A lysine, with its long hydrocarbon stem and charged tip, stands out from a largely hydrophobic patch of helices on the target, a Ner winged helix-turn-helix DNA-binding domain-containing protein from Rhodoblastus. The binder was a 120-residue nanobody, numbered here sequentially rather than by an antibody scheme. All structures and effects on binding described here came from computer prediction, not from experiment.

Target sequence: MTASSHVPSGWHRADIIAAVRKRGSTLSEMGRNIGLAPKSMHWALGKRHPRANVAISKFIGVPLHELWPSFYPAPLAEATPENALLSRKKAS

Starting nanobody: QVQLQESGGGLVQPGGSLRLSCAASGLDYLIESMSWYRQAPGKERELVATTDVIFGKNQYADSVKGRFTISRDNAKNTVSLQMNSLKPEDTAVYYCNLRAVDVRGTEDYWGQGTQVTVSS

Here is the predicted structure of the unmutated complex.
Amino acid sequence: MTASSHVPSGWHRADIIAAVRKRGSTLSEMGRNIGLAPKSMHWALGKRHPRANVAISKFIGVPLHELWPSFYPAPLAEATPENALLSRKKAS
Amino acid sequence: QVQLQESGGGLVQPGGSLRLSCAASGLDYLIESMSWYRQAPGKERELVATTDVIFGKNQYADSVKGRFTISRDNAKNTVSLQMNSLKPEDTAVYYCNLRAVDVRGTEDYWGQGTQVTVSS
Repeated sequence: MTASSHVPSGWHRADIIAAVRKRGSTLSEMGRNIGLAPKSMHWALGKRHPRANVAISKFIGVPLHELWPSFYPAPLAEATPENALLSRKKAS
Repeated sequence: QVQLQESGGGLVQPGGSLRLSCAASGLDYLIESMSWYRQAPGKERELVATTDVIFGKNQYADSVKGRFTISRDNAKNTVSLQMNSLKPEDTAVYYCNLRAVDVRGTEDYWGQGTQVTVSS
């Protein structure tokens, strides 16, 4: 992976909002469905907020590591234990 | 942590109705879906109905379409299954399922089941 020296910047917040709207919803509506205020949903566009980030990722069908690579690194592909330290894997 | 409590099962005559209910407690995660499954003796467990919280859609097994209705009370984290026009073939243990999701993936939680028996 020669791209290891360049971490993708992720999605621009405007593109995320557009993707949600193109699928027939809004951040405010999504917030109501999962119990989060609109301000929290908008804040999560640029900040780590696991509940809101996961909901958005699921709704628009884009993995967390593509939307926010600085918060959610891509899954580790290698089988060796040493390579497992390069990503945030499920602890259990 | 997450606990599911089913209720509403019982014995009913063919053509009758029952309403199953499932209340979730201890929920710290995002709910992706809540579903009802059933398992008859000697058969594999099968999906009956599901309500997807994120997409706002309900889905049903072909064998129950038009007879069963799933609904969710957002305020109480309760899912219900209204079962009308019951047939002997609907006899099974019905299980509530909650699929939770976080950054690491999904996890399924199951109730202990409630017996539904449709018998003349």

That lysine, the target's Lys58, began in a salt bridge with the binder's Glu32. All three binding loops, CDR1, CDR2 and CDR3, reached the site. Each step made replacements in the working design, the best so far, and was judged against it.

The first step combined L30F, V103G and G105P. In CDR1, Leu30 had rested on the target's Ile34, Val54 and Ala55. In CDR3, Val103 had met the target's Pro50, Val54, Leu64 and Tyr72, while Gly105 had no steady partner. Predicted affinity fell sharply, and no reliable pose emerged. With two hydrophobic contacts altered and a loop stiffened at once, no single cause could be assigned.

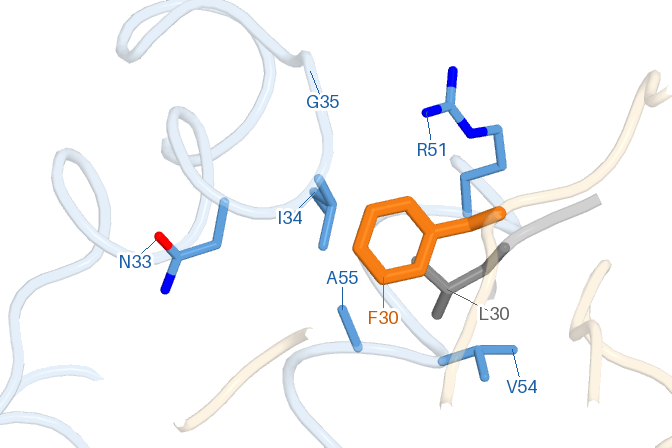
L30F on the earlier pose near the target's Ile34, Val54 and Ala55, with the old side chain gray, the new one orange and target residues blue. Here and below, any dashes link polar atoms that lie close in one sampled model; the description keeps to bonds found in a majority of the models.

R104I replaced a CDR3 arginine that only grazed the target's Ala91. Predicted affinity held steady, and the replacement was not kept. The isoleucine brushed the target's Leu86 and Lys89, probably too lightly to matter.

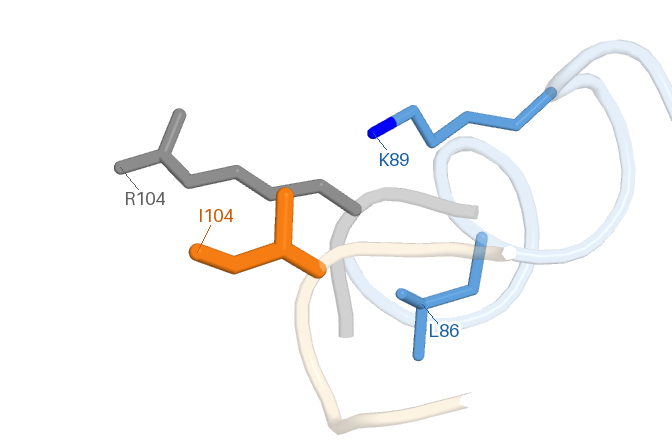
R104I by the target's Leu86 and Lys89, with the old binder laid onto the new pose.

I54V shortened the CDR2 isoleucine that lay against the target's Lys58 and Phe59. Predicted affinity fell. No dependable pose was found, suggesting that even one carbon fewer left this hydrophobic contact underfilled.

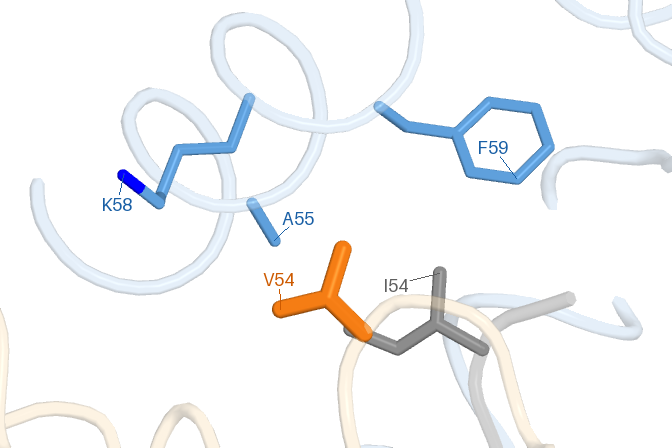
I54V beside the target's Ala55, Lys58 and Phe59.

V101T exchanged a methyl group for a hydroxyl in CDR3, where Val101 had touched the target's Val54. Predicted affinity rose, and this became the working design. Thr101 leaned on the target's Lys58. Elsewhere, the binder's Val53 gained contact with the target's Ile34, and the binder's Asn74 formed a hydrogen bond to the target's backbone at Arg32. A similarly shaped but more polar side chain may have suited the charged neighbor.

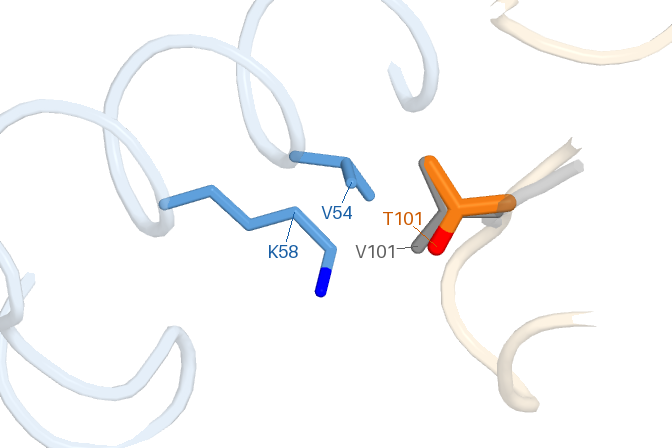
V101T with the target's Val54 and Lys58.

V53D, N58T and G105R came together. In CDR2, Val53 had lain against the target's Asn33 and Ile34, with a backbone hydrogen bond to Asn33; the binder's Asn58 and Gly105 had no stable contacts. Predicted affinity rose again, and all three were carried forward. Asp53 only skimmed those target residues, Thr58 and Arg105 found no steady partners, and the binder's Arg72 lost a hydrogen bond to the Asn33 backbone. The contacts did not explain the gain, and no replacement could be credited alone.

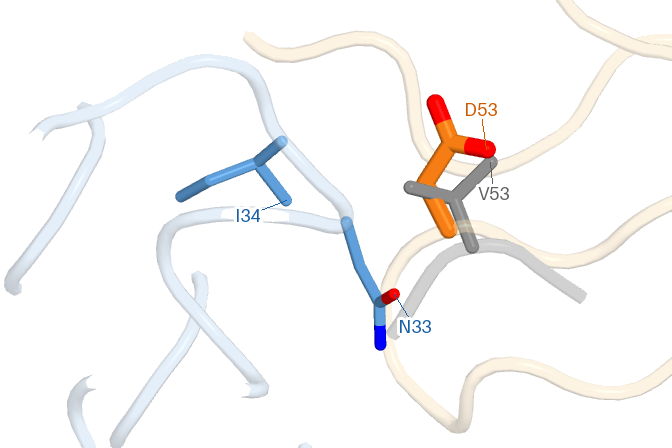
V53D next to the target's Asn33 and Ile34.

E32L changed the CDR1 glutamate that both lay along the target's Lys58 and paired with its charge. The result was a steep fall in predicted affinity, with no trustworthy pose. Leucine can cover a lysine's stem but cannot form a salt bridge, which was the likely loss.

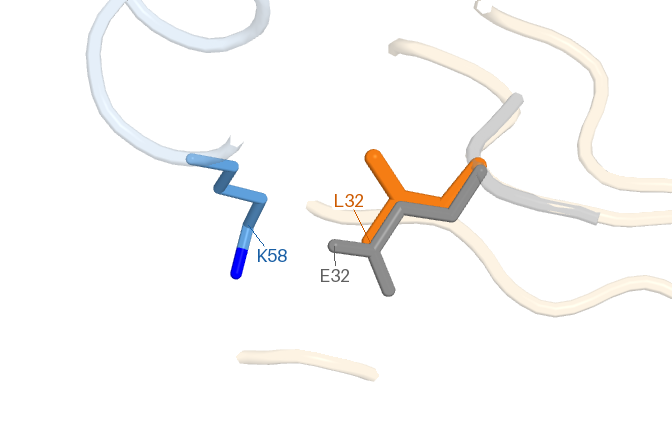
E32L on the earlier pose, facing the target's Lys58.

The next step joined L30F, D53N and F55I. Leu30 still sat on the target's Ile34, Val54 and Ala55, Asp53 grazed the target's Asn33 and Ile34, and CDR2's Phe55 rested on the target's Phe59. Predicted affinity fell far, and the model settled on no pose. Added bulk, a lost charge or a lost aromatic pairing could each have contributed.

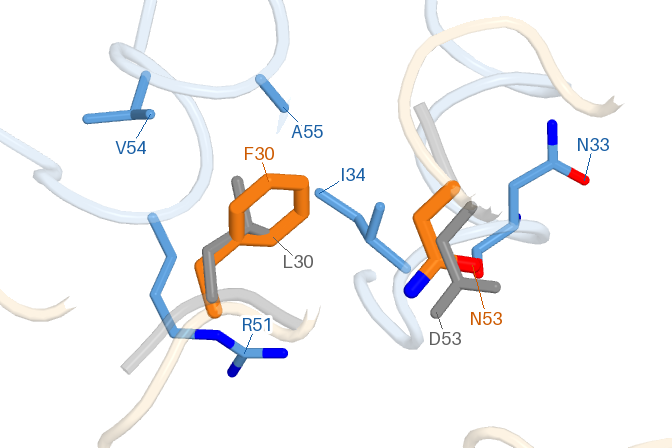
L30F and D53N on the earlier pose, near the target's Asn33, Ile34, Val54 and Ala55.

D28E lengthened a CDR1 aspartate that lightly touched the target's Arg51. Predicted affinity was essentially unchanged, so Asp28 stayed. The glutamate made no steady contact, so its extra reach apparently offered nothing.

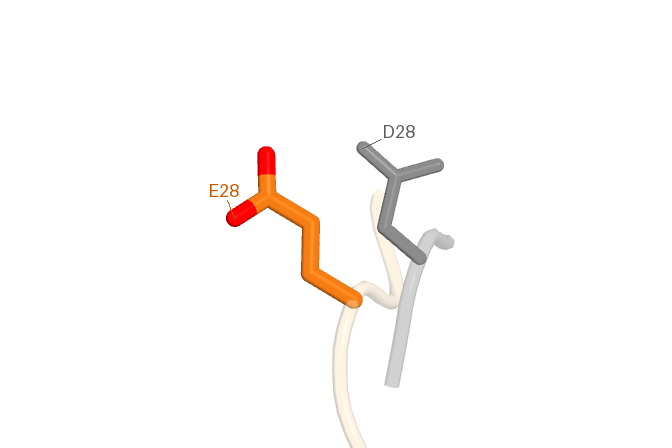
D28E, with no target residue close enough to draw.

G56I added a branched side chain in CDR2, where Gly56 had just brushed the target's Asn33. Predicted affinity fell heavily, and no reliable pose remained. Isoleucine may have lacked room, or the loop may have needed backbone angles that glycine adopts most easily.

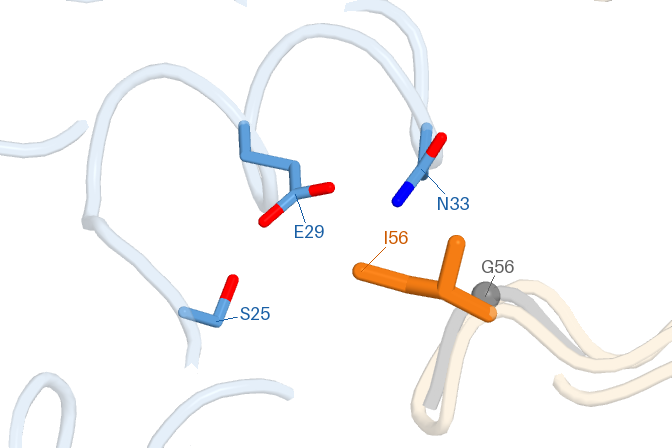
G56I near the target's Ser25, Glu29 and Asn33.

I54K introduced a positive charge where Ile54 now contacted the target's Ala55, Lys58 and Phe59. A large fall in predicted affinity followed, without a credible pose. A charge on hydrophobic surface, beside another lysine, was probably costly. Together with I54V, this suggested that both size and nonpolar character mattered.

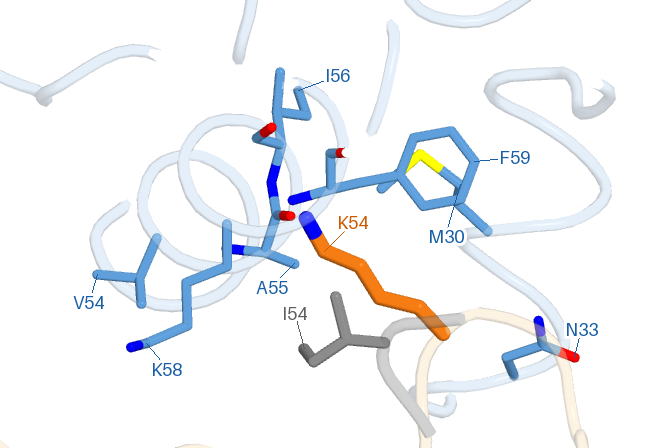
I54K on the earlier pose, among the target's Ala55, Lys58 and Phe59.

L30Q, I54W and V103F altered one residue in each loop. Leu30 had covered the target's Ile34, Val54 and Ala55, Ile54 its Ala55, Lys58 and Phe59, and Val103 its Leu64 and Tyr72. Predicted affinity fell markedly, leaving no dependable pose. A polar amide on a greasy patch and two bulky rings were all plausible causes.

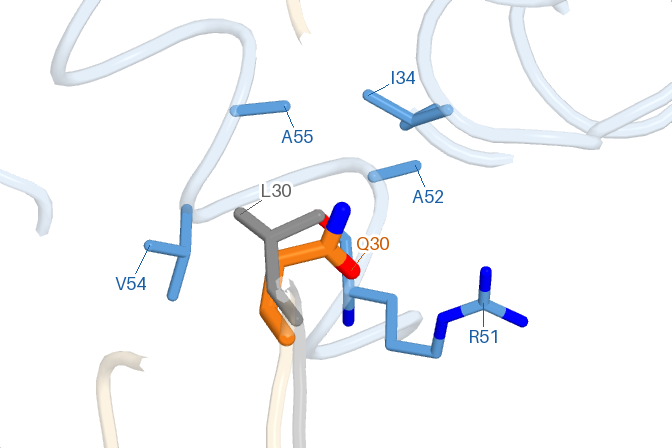
L30Q on the earlier pose, by the target's Ile34, Val54 and Ala55.

L30F was then tried alone, enlarging the leucine that lay on the target's Ile34, Val54 and Ala55. Predicted affinity fell steeply. Phe30 met the target's Arg51 and Val54 but no longer Ile34 or Ala55, while the binder's Asp53 pressed closer to the target's Asn33. The ring seemingly could not sit where leucine had, which might also account for both earlier combinations containing it.

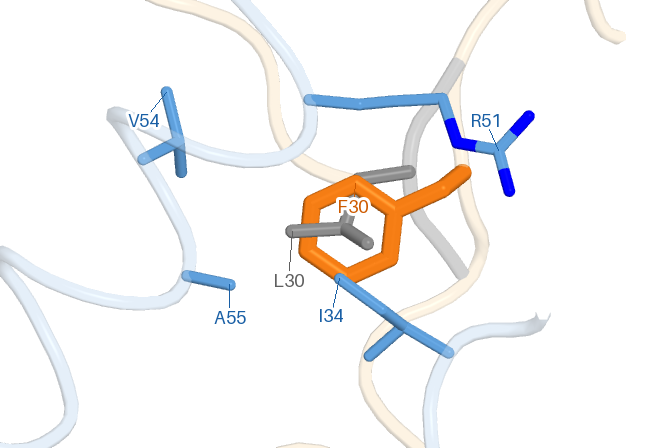
L30F with the target's Ile34, Arg51, Val54 and Ala55.

Y29S removed a CDR1 ring that made only glancing contact with the target's Arg51. Predicted affinity rose, and Ser29 entered the working design. The serine also just grazed Arg51, the pose shifted, and the binder's Leu30 lost contact with the target's Val54. A smaller residue may have let the loop settle more comfortably, though the contacts showed no clear reason.

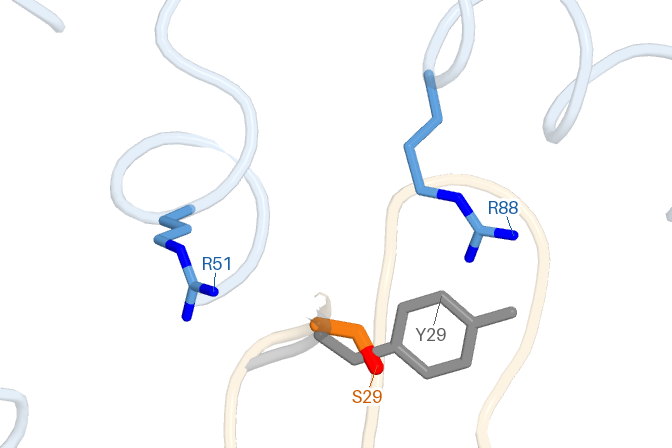
Y29S near the target's Arg51 and Arg88, with the old binder laid onto the new pose.

F55Y added a hydroxyl to the CDR2 ring resting on the target's Phe59. Predicted affinity fell a long way, and no convincing pose was found. The hydroxyl may have been crowded, or buried without a hydrogen-bond partner.

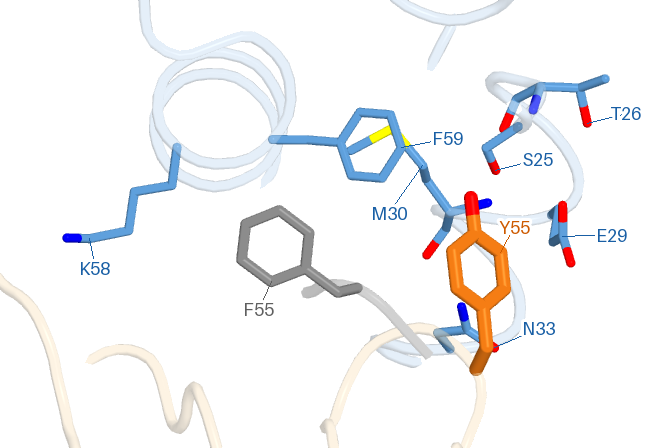
F55Y on the earlier pose, near the target's Met30, Asn33 and Phe59.

S29Y, E32Q and V103Y were made together. Ser29 had brushed the target's Arg51, Glu32 had paired with its Lys58, and Val103 had nestled among its Pro50, Val54, Leu64 and Tyr72. Predicted affinity fell sharply, with no reliable pose. The step undid an earlier gain, removed the salt bridge's negative charge and put a large ring in a valine's place, so the causes could not be separated.

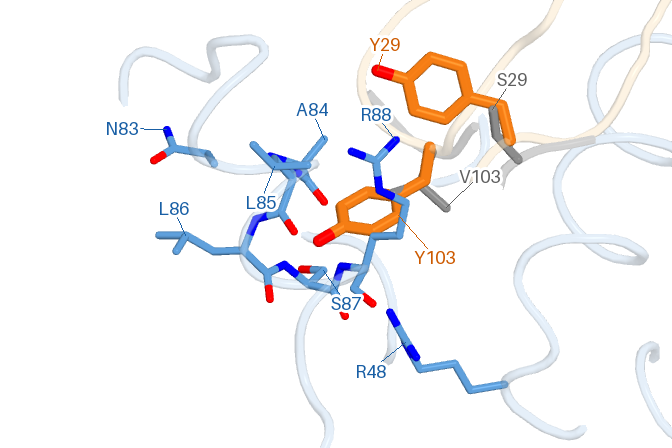
V103Y and S29Y on the earlier pose, near the target's Arg48, Leu85 and Arg88.

R99K swapped one positive residue for another at a CDR3 position with no steady target contact. Predicted affinity stayed level, and Arg99 was retained. The lysine likewise found no partner, which probably explained the indifference, although the pose shifted and the binder's Leu30 regained the target's Val54.

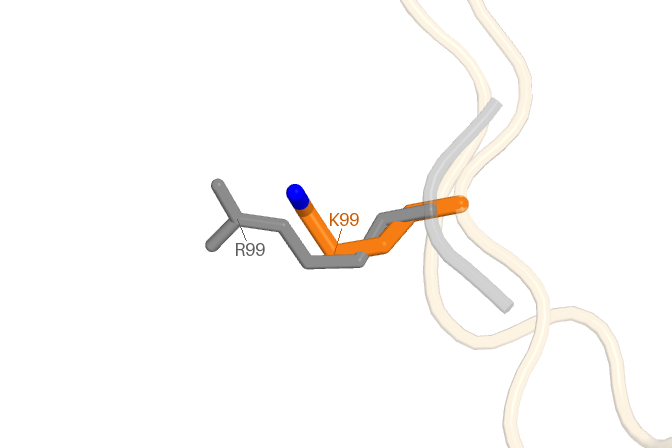
R99K, with no target residue near enough to show.

T106Y replaced a CDR3 threonine that hydrogen-bonded to the target's Lys58. There was a deep fall in predicted affinity, and no trustworthy pose. Tyrosine also has a hydroxyl, but its much larger side chain may have crowded the residues around the lysine.

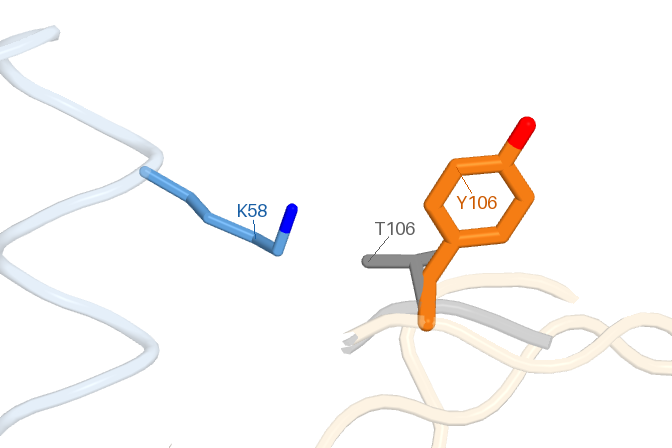
T106Y on the earlier pose, beside the target's Lys58.

D53G removed the CDR2 side chain that skimmed the target's Asn33 and Ile34. Predicted affinity fell, and Asp53 stayed. Glycine grazed the same residues, but the pose moved. The binder's Val103 lost the target's Pro50 and Val54, and its Thr106 lost the bond to Lys58. Meanwhile the binder's Leu30 gained the target's Arg51 and Val54, and its Asn74 bonded to the target's Arg32 backbone. Glycine may have made the loop too flexible.

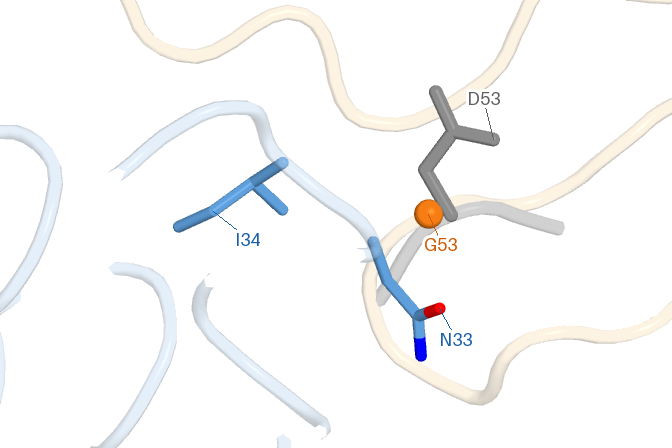
D53G alongside the target's Asn33 and Ile34.

R104S shortened the CDR3 arginine, which now lightly touched the target's Leu85. Predicted affinity hardly moved, and the replacement was left out. Serine had no steady contact, again suggesting a peripheral position. The pose shifted, with the binder's Leu30 gaining the target's Val54 and its Asn74 gaining the target's Ile34 and Arg32 backbone. Val103 and Thr106 lost the same contacts as with D53G, so those losses alone probably did not explain that earlier fall.

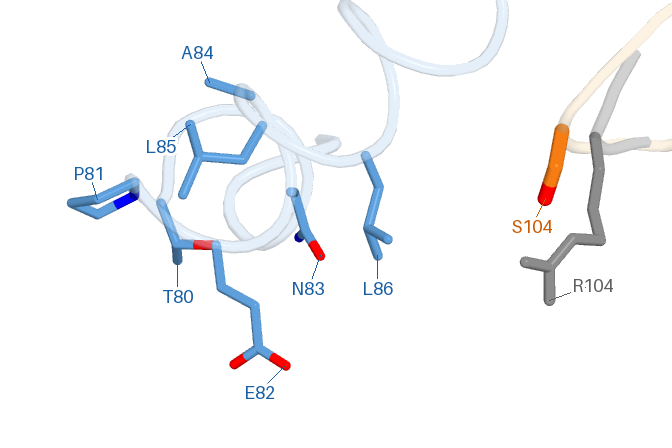
R104S near the target's Asn83, Ala84, Leu85 and Leu86.

The best design overall was the one completed by Y29S, which also carried V53D, N58T, V101T and G105R. Its predicted affinity was far above that of the start, although its modelled interface was only moderately confident.

Final nanobody: QVQLQESGGGLVQPGGSLRLSCAASGLDSLIESMSWYRQAPGKERELVATTDDIFGKTQYADSVKGRFTISRDNAKNTVSLQMNSLKPEDTAVYYCNLRATDVRRTEDYWGQGTQVTVSS

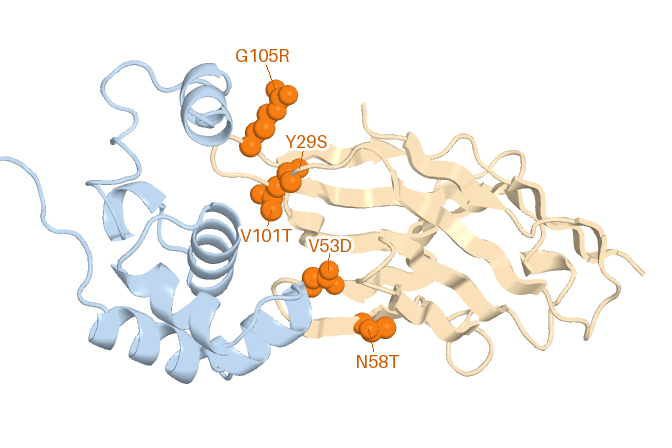
The final complex, with the target pale blue, the binder pale orange and side chains that differ from the start as orange spheres.

For this target, the predictions favored closely fitted hydrophobic side chains beside a well-partnered Lys58. On the binder, that meant leucine at 30 against the target's Ile34 and Ala55, isoleucine at 54 against its Ala55, Lys58 and Phe59, and phenylalanine at 55 against its Phe59. Valine at 103 met the target's Pro50, Val54, Leu64 and Tyr72, though it was never changed alone. Around the lysine, the preferred binder residues were a negatively charged glutamate at 32 and small polar threonines at 101 and 106.

At the binder's edges, the predictions favored serine over tyrosine at 29, aspartate over glycine at 53 and glycine over isoleucine at 56, while the replacements tried at 28, 99 and 104 made little difference. They argued against removing the salt bridge, adding rings at 30 or 106, shortening or charging Ile54, and putting a hydroxyl on Phe55.